Substitutions in a nanobody against a nuclear transport factor 2 family protein

The target was a nuclear transport factor 2 family protein from Steroidobacteraceae: MQGNSQISAVVDRYFEGLYKGDVDLLRSVFHPQAQLFGEVRGKPYHNTLDGYLTAVAGRPSPHAKAEPFEMQLLSVEVVNQVASVRARCPMLGLIYIDFLSLANDGTGWRIVNKTFTHVDA

The starting nanobody, numbered sequentially rather than by an antibody scheme, was: QVQLQESGGGLVQAGGSLRLSCAASGSISSIYAMGWYRQAPGKQRELVAVISEYGIYYADSVKGRFTISRDNAKNTVYLQMDSLRPEDTAVYYCNALSDAYAGDQYWGQGTQVTVSS

Backbone model:
Amino acid sequence: MQGNSQISAVVDRYFEGLYKGDVDLLRSVFHPQAQLFGEVRGKPYHNTLDGYLTAVAGRPSPHAKAEPFEMQLLSVEVVNQVASVRARCPMLGLIYIDFLSLANDGTGWRIVNKTFTHVDA
Amino acid sequence: QVQLQESGGGLVQAGGSLRLSCAASGSISSIYAMGWYRQAPGKQRELVAVISEYGIYYADSVKGRFTISRDNAKNTVYLQMDSLRPEDTAVYYCNALSDAYAGDQYWGQGTQVTVSS
């Protein structure tokens, strides 16, 4: 059973995609129909994958701003072909807490939902 | 509200060029980024290019062949498409995002680009 190692690999690519602002890498780890919900500075957030990738493409990445890479996997829970991940992603002036839902439909593990907020340091 | 109007699509032979335009009107002062997506029949919509005050992004499949630019006086974004290939055939959609975090997305109705071999 390699579910946890496969999910960790997906999350590592997600972290790299966030850090580098790599739209193609991020697209590769998300399901095309993924939804993103959360809040930023007290305002509700919602995007489809396309809107999210447009925003990533339109901003300087943490790498371009010479920020340290500090993304951390906090927990992984796997039940059969679904999983839940919590991650801590300090970037661009905020400390994001990501709740990622993943599923494997036989073609690989993909993020199907990202729900997130941010915390103070 | 923001309205987006595409133009410039059409039929062209492989190796040819087209220039797409996307004019924005309405509440445009808060637009964070504008860009182009494309969708071929039976395929997922893909991001082609984005322009914002911070920079420009291109998909790997179009780098070196497509150029995005913006005329702020006209609130218009252009996609110059050179060295066109049959695989560039798609409906091209203009997209605008009003805020990087919690913004509305706006879409044009699309313009067809057909590249014949």

All structures and outcomes below came from computation, with nothing measured in an assay.

1. Binding was modelled for Y54E with Y101D, and the pair helped. In the binder's CDR2, Glu54 rested against target Pro60 as the tyrosine had. In CDR3, Tyr101 had lain against target Val40 and Tyr45, while Asp101 kept Val40, left Tyr45 and formed a salt bridge with target Arg41. That charge pairing was a plausible source of the gain, though neither substitution was tested alone. Both were carried forward, making this design the parent.

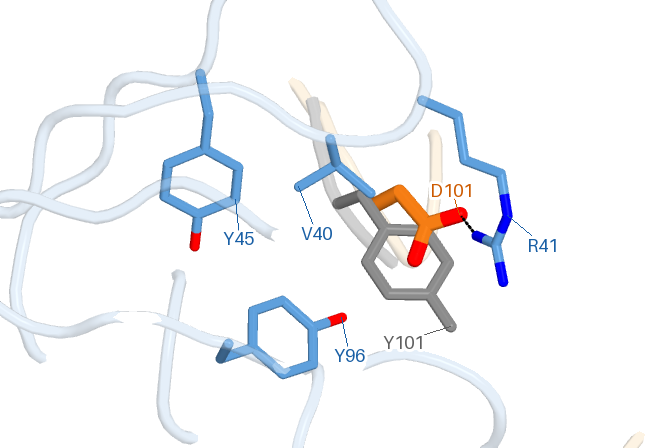
Y101D, with the old side chain in gray, the new one in orange, and target Val40, Arg41, Tyr45 and Tyr96 in blue. Throughout, dashed lines are the polar contacts of just the one model drawn; a bond that most other predictions lack is treated as absent in the text.

2. The prediction for Y57W amounted to a setback. The parent's Tyr57, in CDR2, covered a small hydrophobic patch formed by target Val23 and Ala57, and tryptophan reached the same residues. The larger ring may have fitted less comfortably, but the contacts gave no clear reason for the loss. Tyrosine stayed.

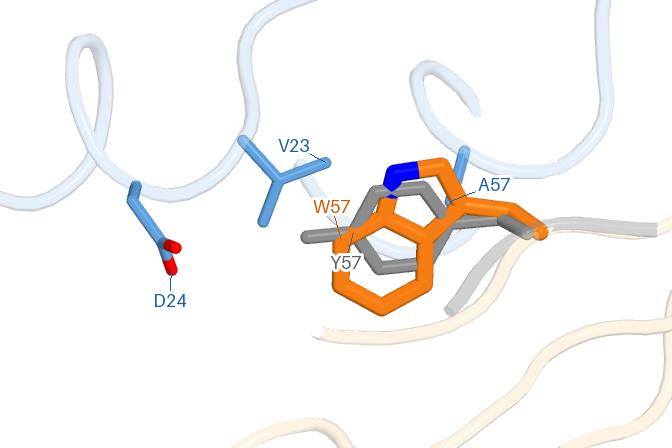
Y57W beside target Val23, Asp24 and Ala57.

3. The E54S variant was predicted to bind less tightly than the parent. Serine still touched target Pro60, so no lost partner accounted for the result. Glutamate's longer reach or its negative charge may have mattered at this spot in CDR2, and it was retained.

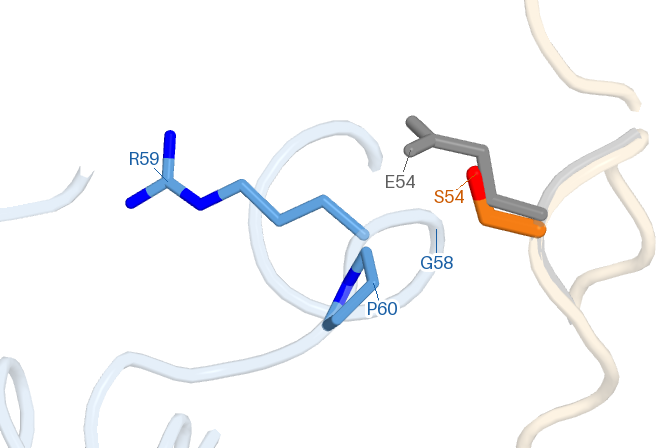
E54S with target Gly58, Arg59 and Pro60.

4. The call for Y57K with D99T was that predicted binding went sharply down. In the parent, Tyr57 sat on target Val23 and Ala57, and Asp99 in CDR3 formed a salt bridge with target Lys43. The variant could not be placed reliably on the target, so its contacts were unknown. Putting a charge on a hydrophobic patch and removing an ion pair could each have been costly, and this round did not separate them. Neither was kept.

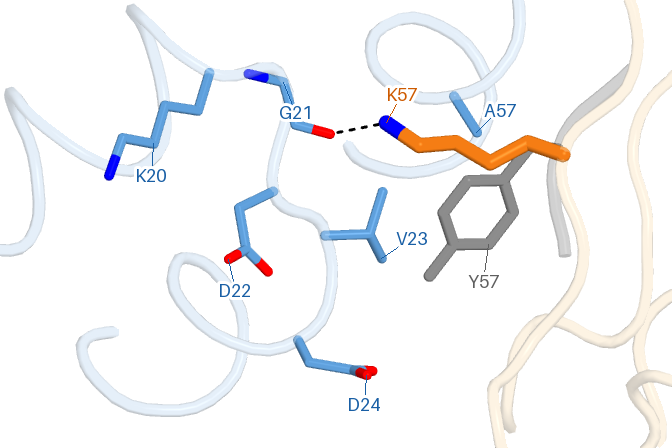
Y57K with target Lys20, Gly21, Asp22, Val23, Asp24 and Ala57.

5. Binding was computed for E54Q with D101E, which together hurt it. The binder's Gln54 still met target Pro60, and Glu101 preserved both the contact with target Val40 and the salt bridge to target Arg41. One substitution removed a charge and the other lengthened an acidic side chain by a methylene, but the unchanged contacts did not show which was responsible. The parent stood.

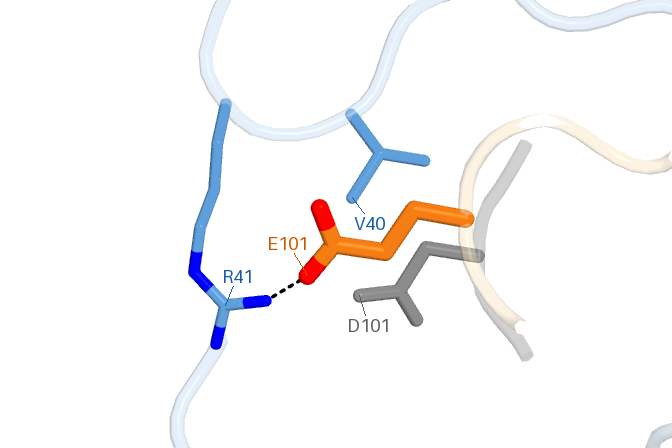
D101E next to target Val40 and Arg41.

6. In summary, S52T with E54D was a predicted step backward. Like the serine before it, Thr52 in CDR2 lay against target Gly58 and hydrogen bonded to its backbone, while Asp54 stayed on target Pro60. An added methyl group or a shorter acid might have strained the fit, although the contacts showed no such difference. Both substitutions were dropped, conservative as they looked.

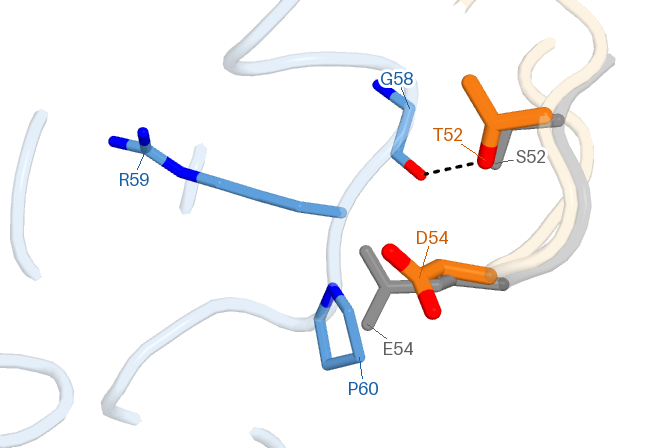
S52T and E54D alongside target Gly58, Arg59 and Pro60.

7. The A102N variant was expected to bind about as tightly as the parent. Ala102 in CDR3 had leaned on target Lys43, whereas asparagine lay against target Tyr45 and hydrogen bonded to the backbone of target Pro44. This looked like an even trade, perhaps because an amide has to give up water to make such a bond. The parent kept its alanine.

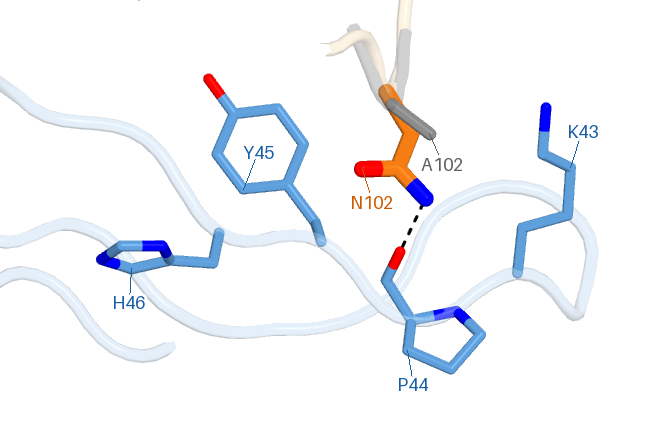
A102N among target Lys43, Pro44, Tyr45 and His46.

8. For Y57I, the call was a large drop in predicted binding. Isoleucine held on to target Ala57 but no longer reached target Val23, and elsewhere the binder's Gln105 lost a hydrogen bond to target Asn47. Hydrophobicity alone was apparently not enough, since the shorter, branched side chain did not span the patch as the tyrosine ring had. The substitution was discarded.

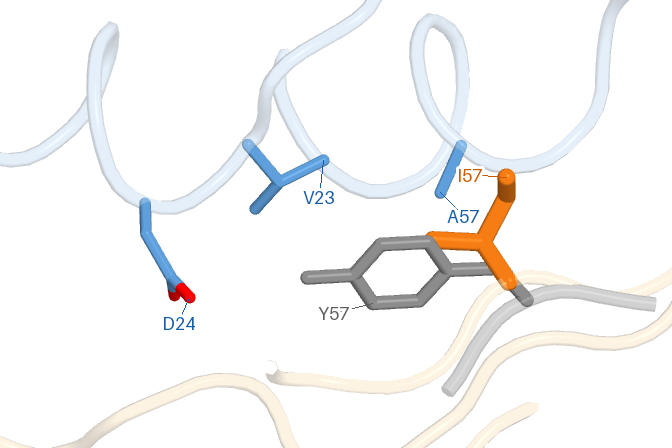
Y57I near target Val23, Asp24 and Ala57.

9. Binding was evaluated for E54F, which hurt it in the prediction. Phenylalanine added target Arg59 to the existing Pro60 contact, and the binder's Asp99 gained a backbone hydrogen bond to target Lys43. However, binder Tyr32 lost its hydrogen bond to target Gly58, binder Leu47 left target Val23, and binder Asp101 left target Val40. The bulky ring may have shifted the whole nanobody, gaining local packing at the expense of other contacts. Glu54 remained.

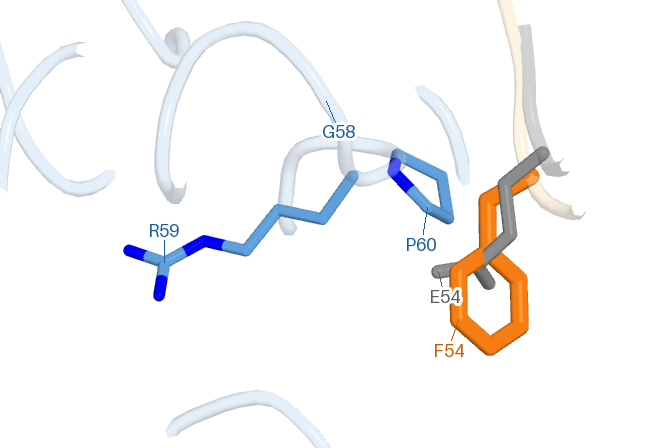
E54F shown with target Gly58, Arg59 and Pro60.

10. The computed verdict on V50N was a major setback. The parent's Val50, in CDR2, nestled against Thr54 and Ala57 on a target helix, and with asparagine there was no trustworthy bound arrangement to inspect. The methyl groups of those target residues probably suited valine, while offering a polar amide little to replace its bonds to water. Valine was kept.

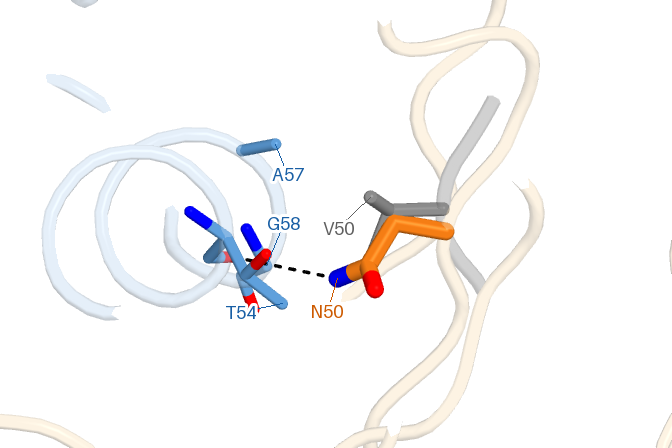
V50N with target Thr54, Ala57 and Gly58.

11. With Y57K alone, the nanobody was predicted to bind far less tightly than the parent. Lysine kept target Ala57 and hydrogen bonded to the backbones of target Gly21 and Val56, and binder Glu54 gained contact with target Arg59. As with isoleucine, though, this position no longer covered target Val23, and the new polar bonds seemed a poor replacement for aromatic packing. Y57K was rejected. It was damaging enough to account for round 4, which left the effect of D99T unknown.

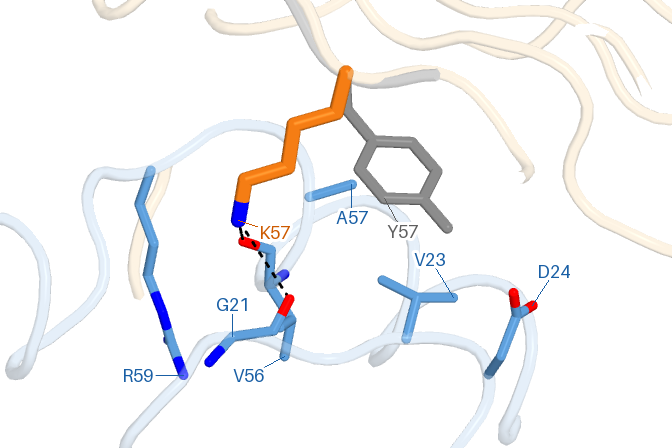
Y57K amid target Gly21, Val23, Asp24, Val56, Ala57 and Arg59.

12. The call for Q105N was that predicted binding went up. Gln105 in CDR3 had hydrogen bonded to target Asn47, Thr48 and the backbone of Gly51, and had also rested on that glycine. The shorter asparagine kept only the packing against Gly51, and binder Leu97 lost contact with target Thr54. These losses did not explain a gain, although a less flexible side chain might have cost less to hold in place. This variant became the parent.

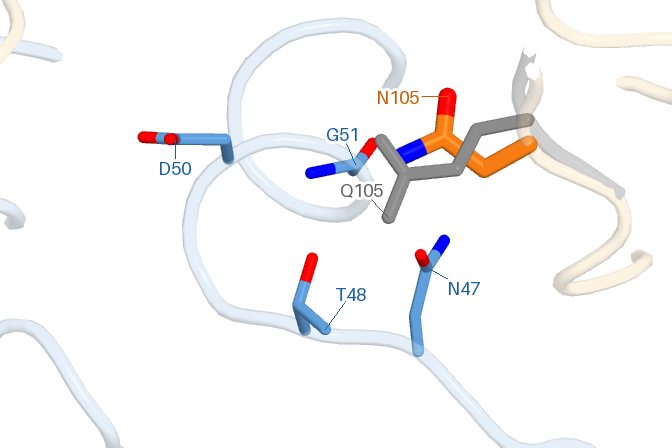
Q105N beside target Asn47, Thr48, Asp50 and Gly51.

13. Binding was modelled for V50A with D99F, which hurt it badly. In the parent, Val50 sat against target Thr54 and Ala57, while Asp99 only grazed target Lys43. The variant gave no dependable model of the complex. Alanine may have left a gap against the helix, and phenylalanine removed an acid near a lysine, but the blame could not be divided. Neither substitution went forward.

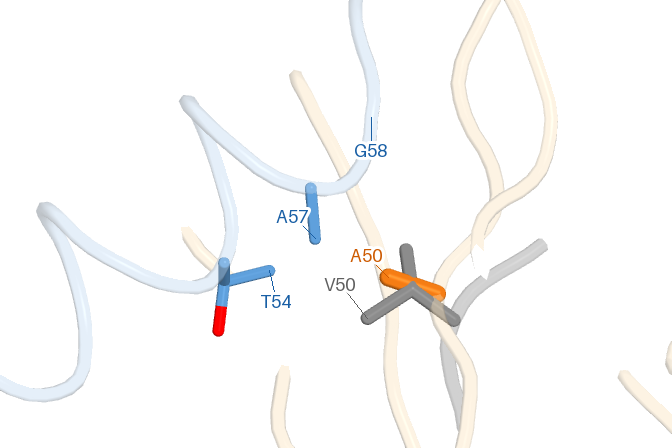
V50A with target Thr54, Ala57 and Gly58.

14. Y32I came out as a predicted setback. Tyr32 in CDR1 had hydrogen bonded to the backbone of target Gly58, whereas isoleucine made no lasting contact with the target. It lacked both the reach and the hydroxyl of tyrosine, which was the likely reason for the loss. The parent was unchanged.

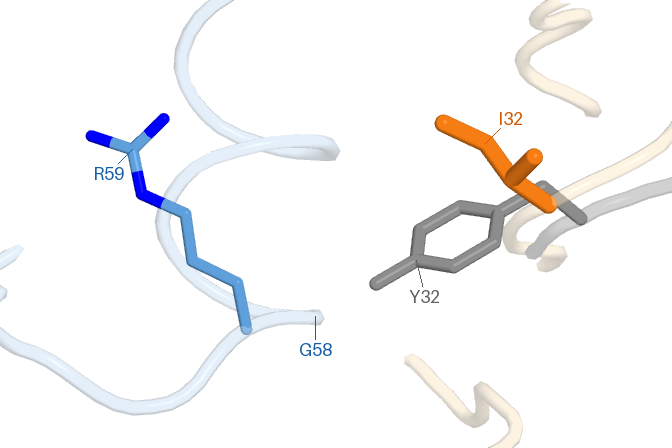
Y32I near target Gly58 and Arg59.

15. The A102T variant was predicted to bind more tightly than the parent. Ala102 had only brushed target Tyr45 in this parent. Threonine settled against target Lys43, and its backbone hydrogen bonded to the backbone of target His46, although binder Asn105 lost its packing against target Gly51. Beta-branched residues favor extended conformations, so threonine may have helped CDR3 line up with the target strand. It was carried into the new parent.

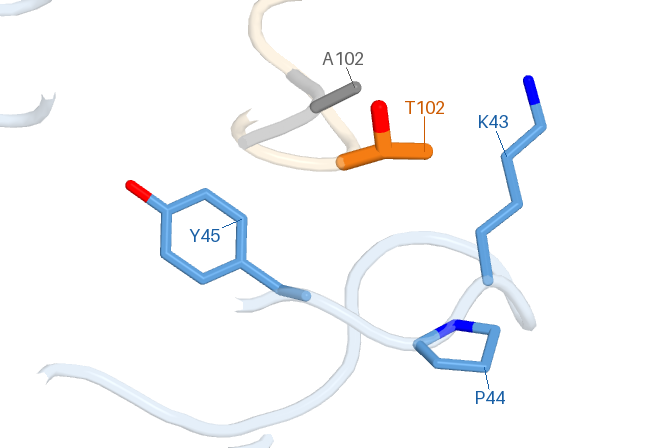
A102T alongside target Lys43, Pro44 and Tyr45.

16. For G55V, computed binding was essentially flat. Gly55 in CDR2 had made only glancing contact with target Gly58, while valine lay against target Gly58, Arg59 and Pro60. The extra packing brought no clear benefit, possibly because it was offset by the loss of glycine's backbone freedom in the loop. Glycine stayed.

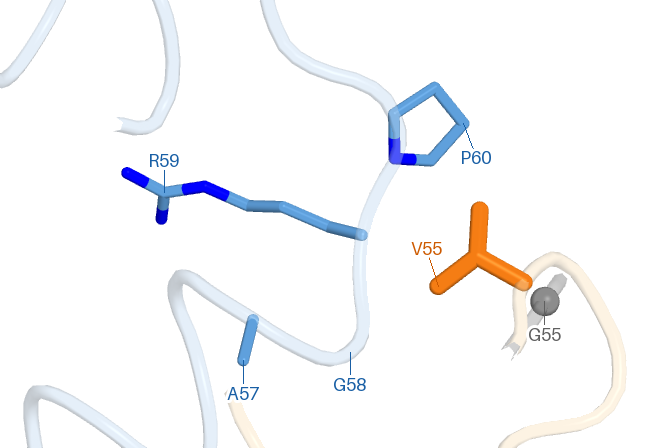
G55V with target Ala57, Gly58, Arg59 and Pro60.

17. Binding was computed for G103S, which hurt it. Gly103 in CDR3 had skimmed target Tyr45, His46 and Asn47, and serine pressed against His46 and hydrogen bonded to its backbone. Meanwhile, binder Thr102 lost both its own backbone bond to that histidine and its contact with target Lys43, and binder Asp99 lost its salt bridge to the same lysine. Serine seemed to have displaced a better arrangement of the loop, and it was not kept.

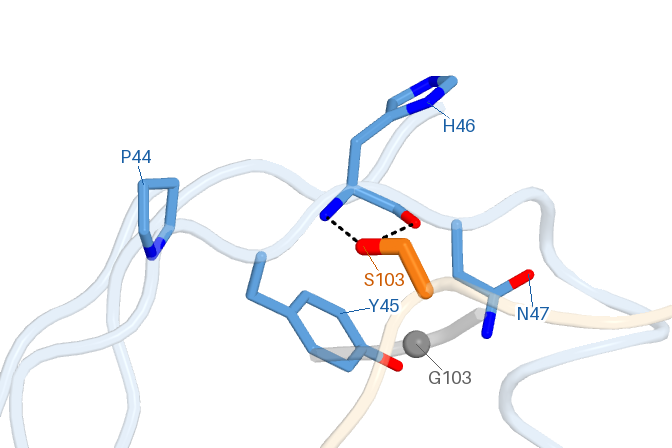
G103S next to target Pro44, Tyr45, His46 and Asn47.

18. The summary for T102E was a large predicted setback. Glutamate stayed against target Lys43 and added a salt bridge to it, and binder Tyr32 gained packing against target Gly58, but the backbone bond to target His46 disappeared. Strand pairing was apparently worth more here than another ion pair. Since alanine had also lacked that bond, crowding a further acid near binder Asp99 and Asp101 may have contributed too. Threonine was retained.

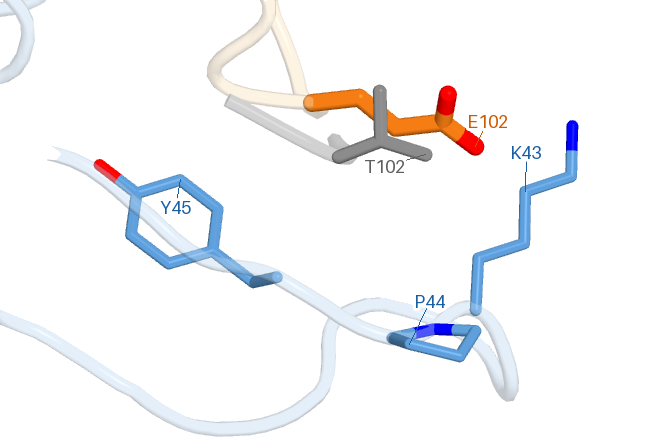
T102E beside target Lys43, Pro44 and Tyr45.

The best design came from round 15 and carried Y54E, Y101D, A102T and Q105N. It had a confidently modelled interface and was predicted to bind far better than the starting nanobody.

Its sequence was: QVQLQESGGGLVQAGGSLRLSCAASGSISSIYAMGWYRQAPGKQRELVAVISEEGIYYADSVKGRFTISRDNAKNTVYLQMDSLRPEDTAVYYCNALSDADTGDNYWGQGTQVTVSS

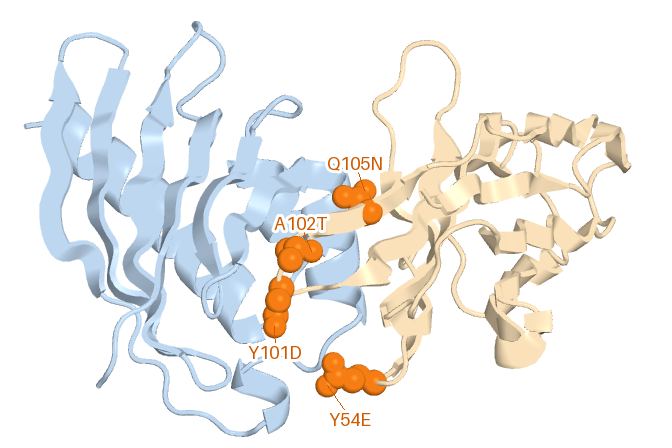
The whole final complex, with the target in pale blue, the binder in pale orange and the side chains that differ from the start as orange spheres.

Against this target, the predictions favored hydrophobic cover on the helices: valine at binder position 50 against target Thr54 and Ala57, and tyrosine at 57 spanning target Val23 and Ala57. Nearby, binder Tyr32 and Ser52 supplied hydrogen bonds to the backbone of target Gly58, and glutamate at 54 outperformed serine and phenylalanine beside target Pro60. Binder Tyr37, Leu47, Asn95, Leu97 and Trp107 also contacted the helices, but they were never varied.

Along the target's strands and the adjoining loop, the favored CDR3 had acids at 99 and 101 facing target Lys43 and Arg41, though neither position was tested alone. It also had threonine at 102 pairing with the backbone of target His46, glycine at 103, and asparagine at 105, which hydrogen bonded to target Asn47 in the final model.

The predictions argued most strongly against a polar amide at binder position 50, losing the aromatic ring at 57, and glutamate at 102. They also disfavored tryptophan at 57, isoleucine at 32, and substitutions such as E54F and G103S that gained local contacts while disturbing established ones elsewhere.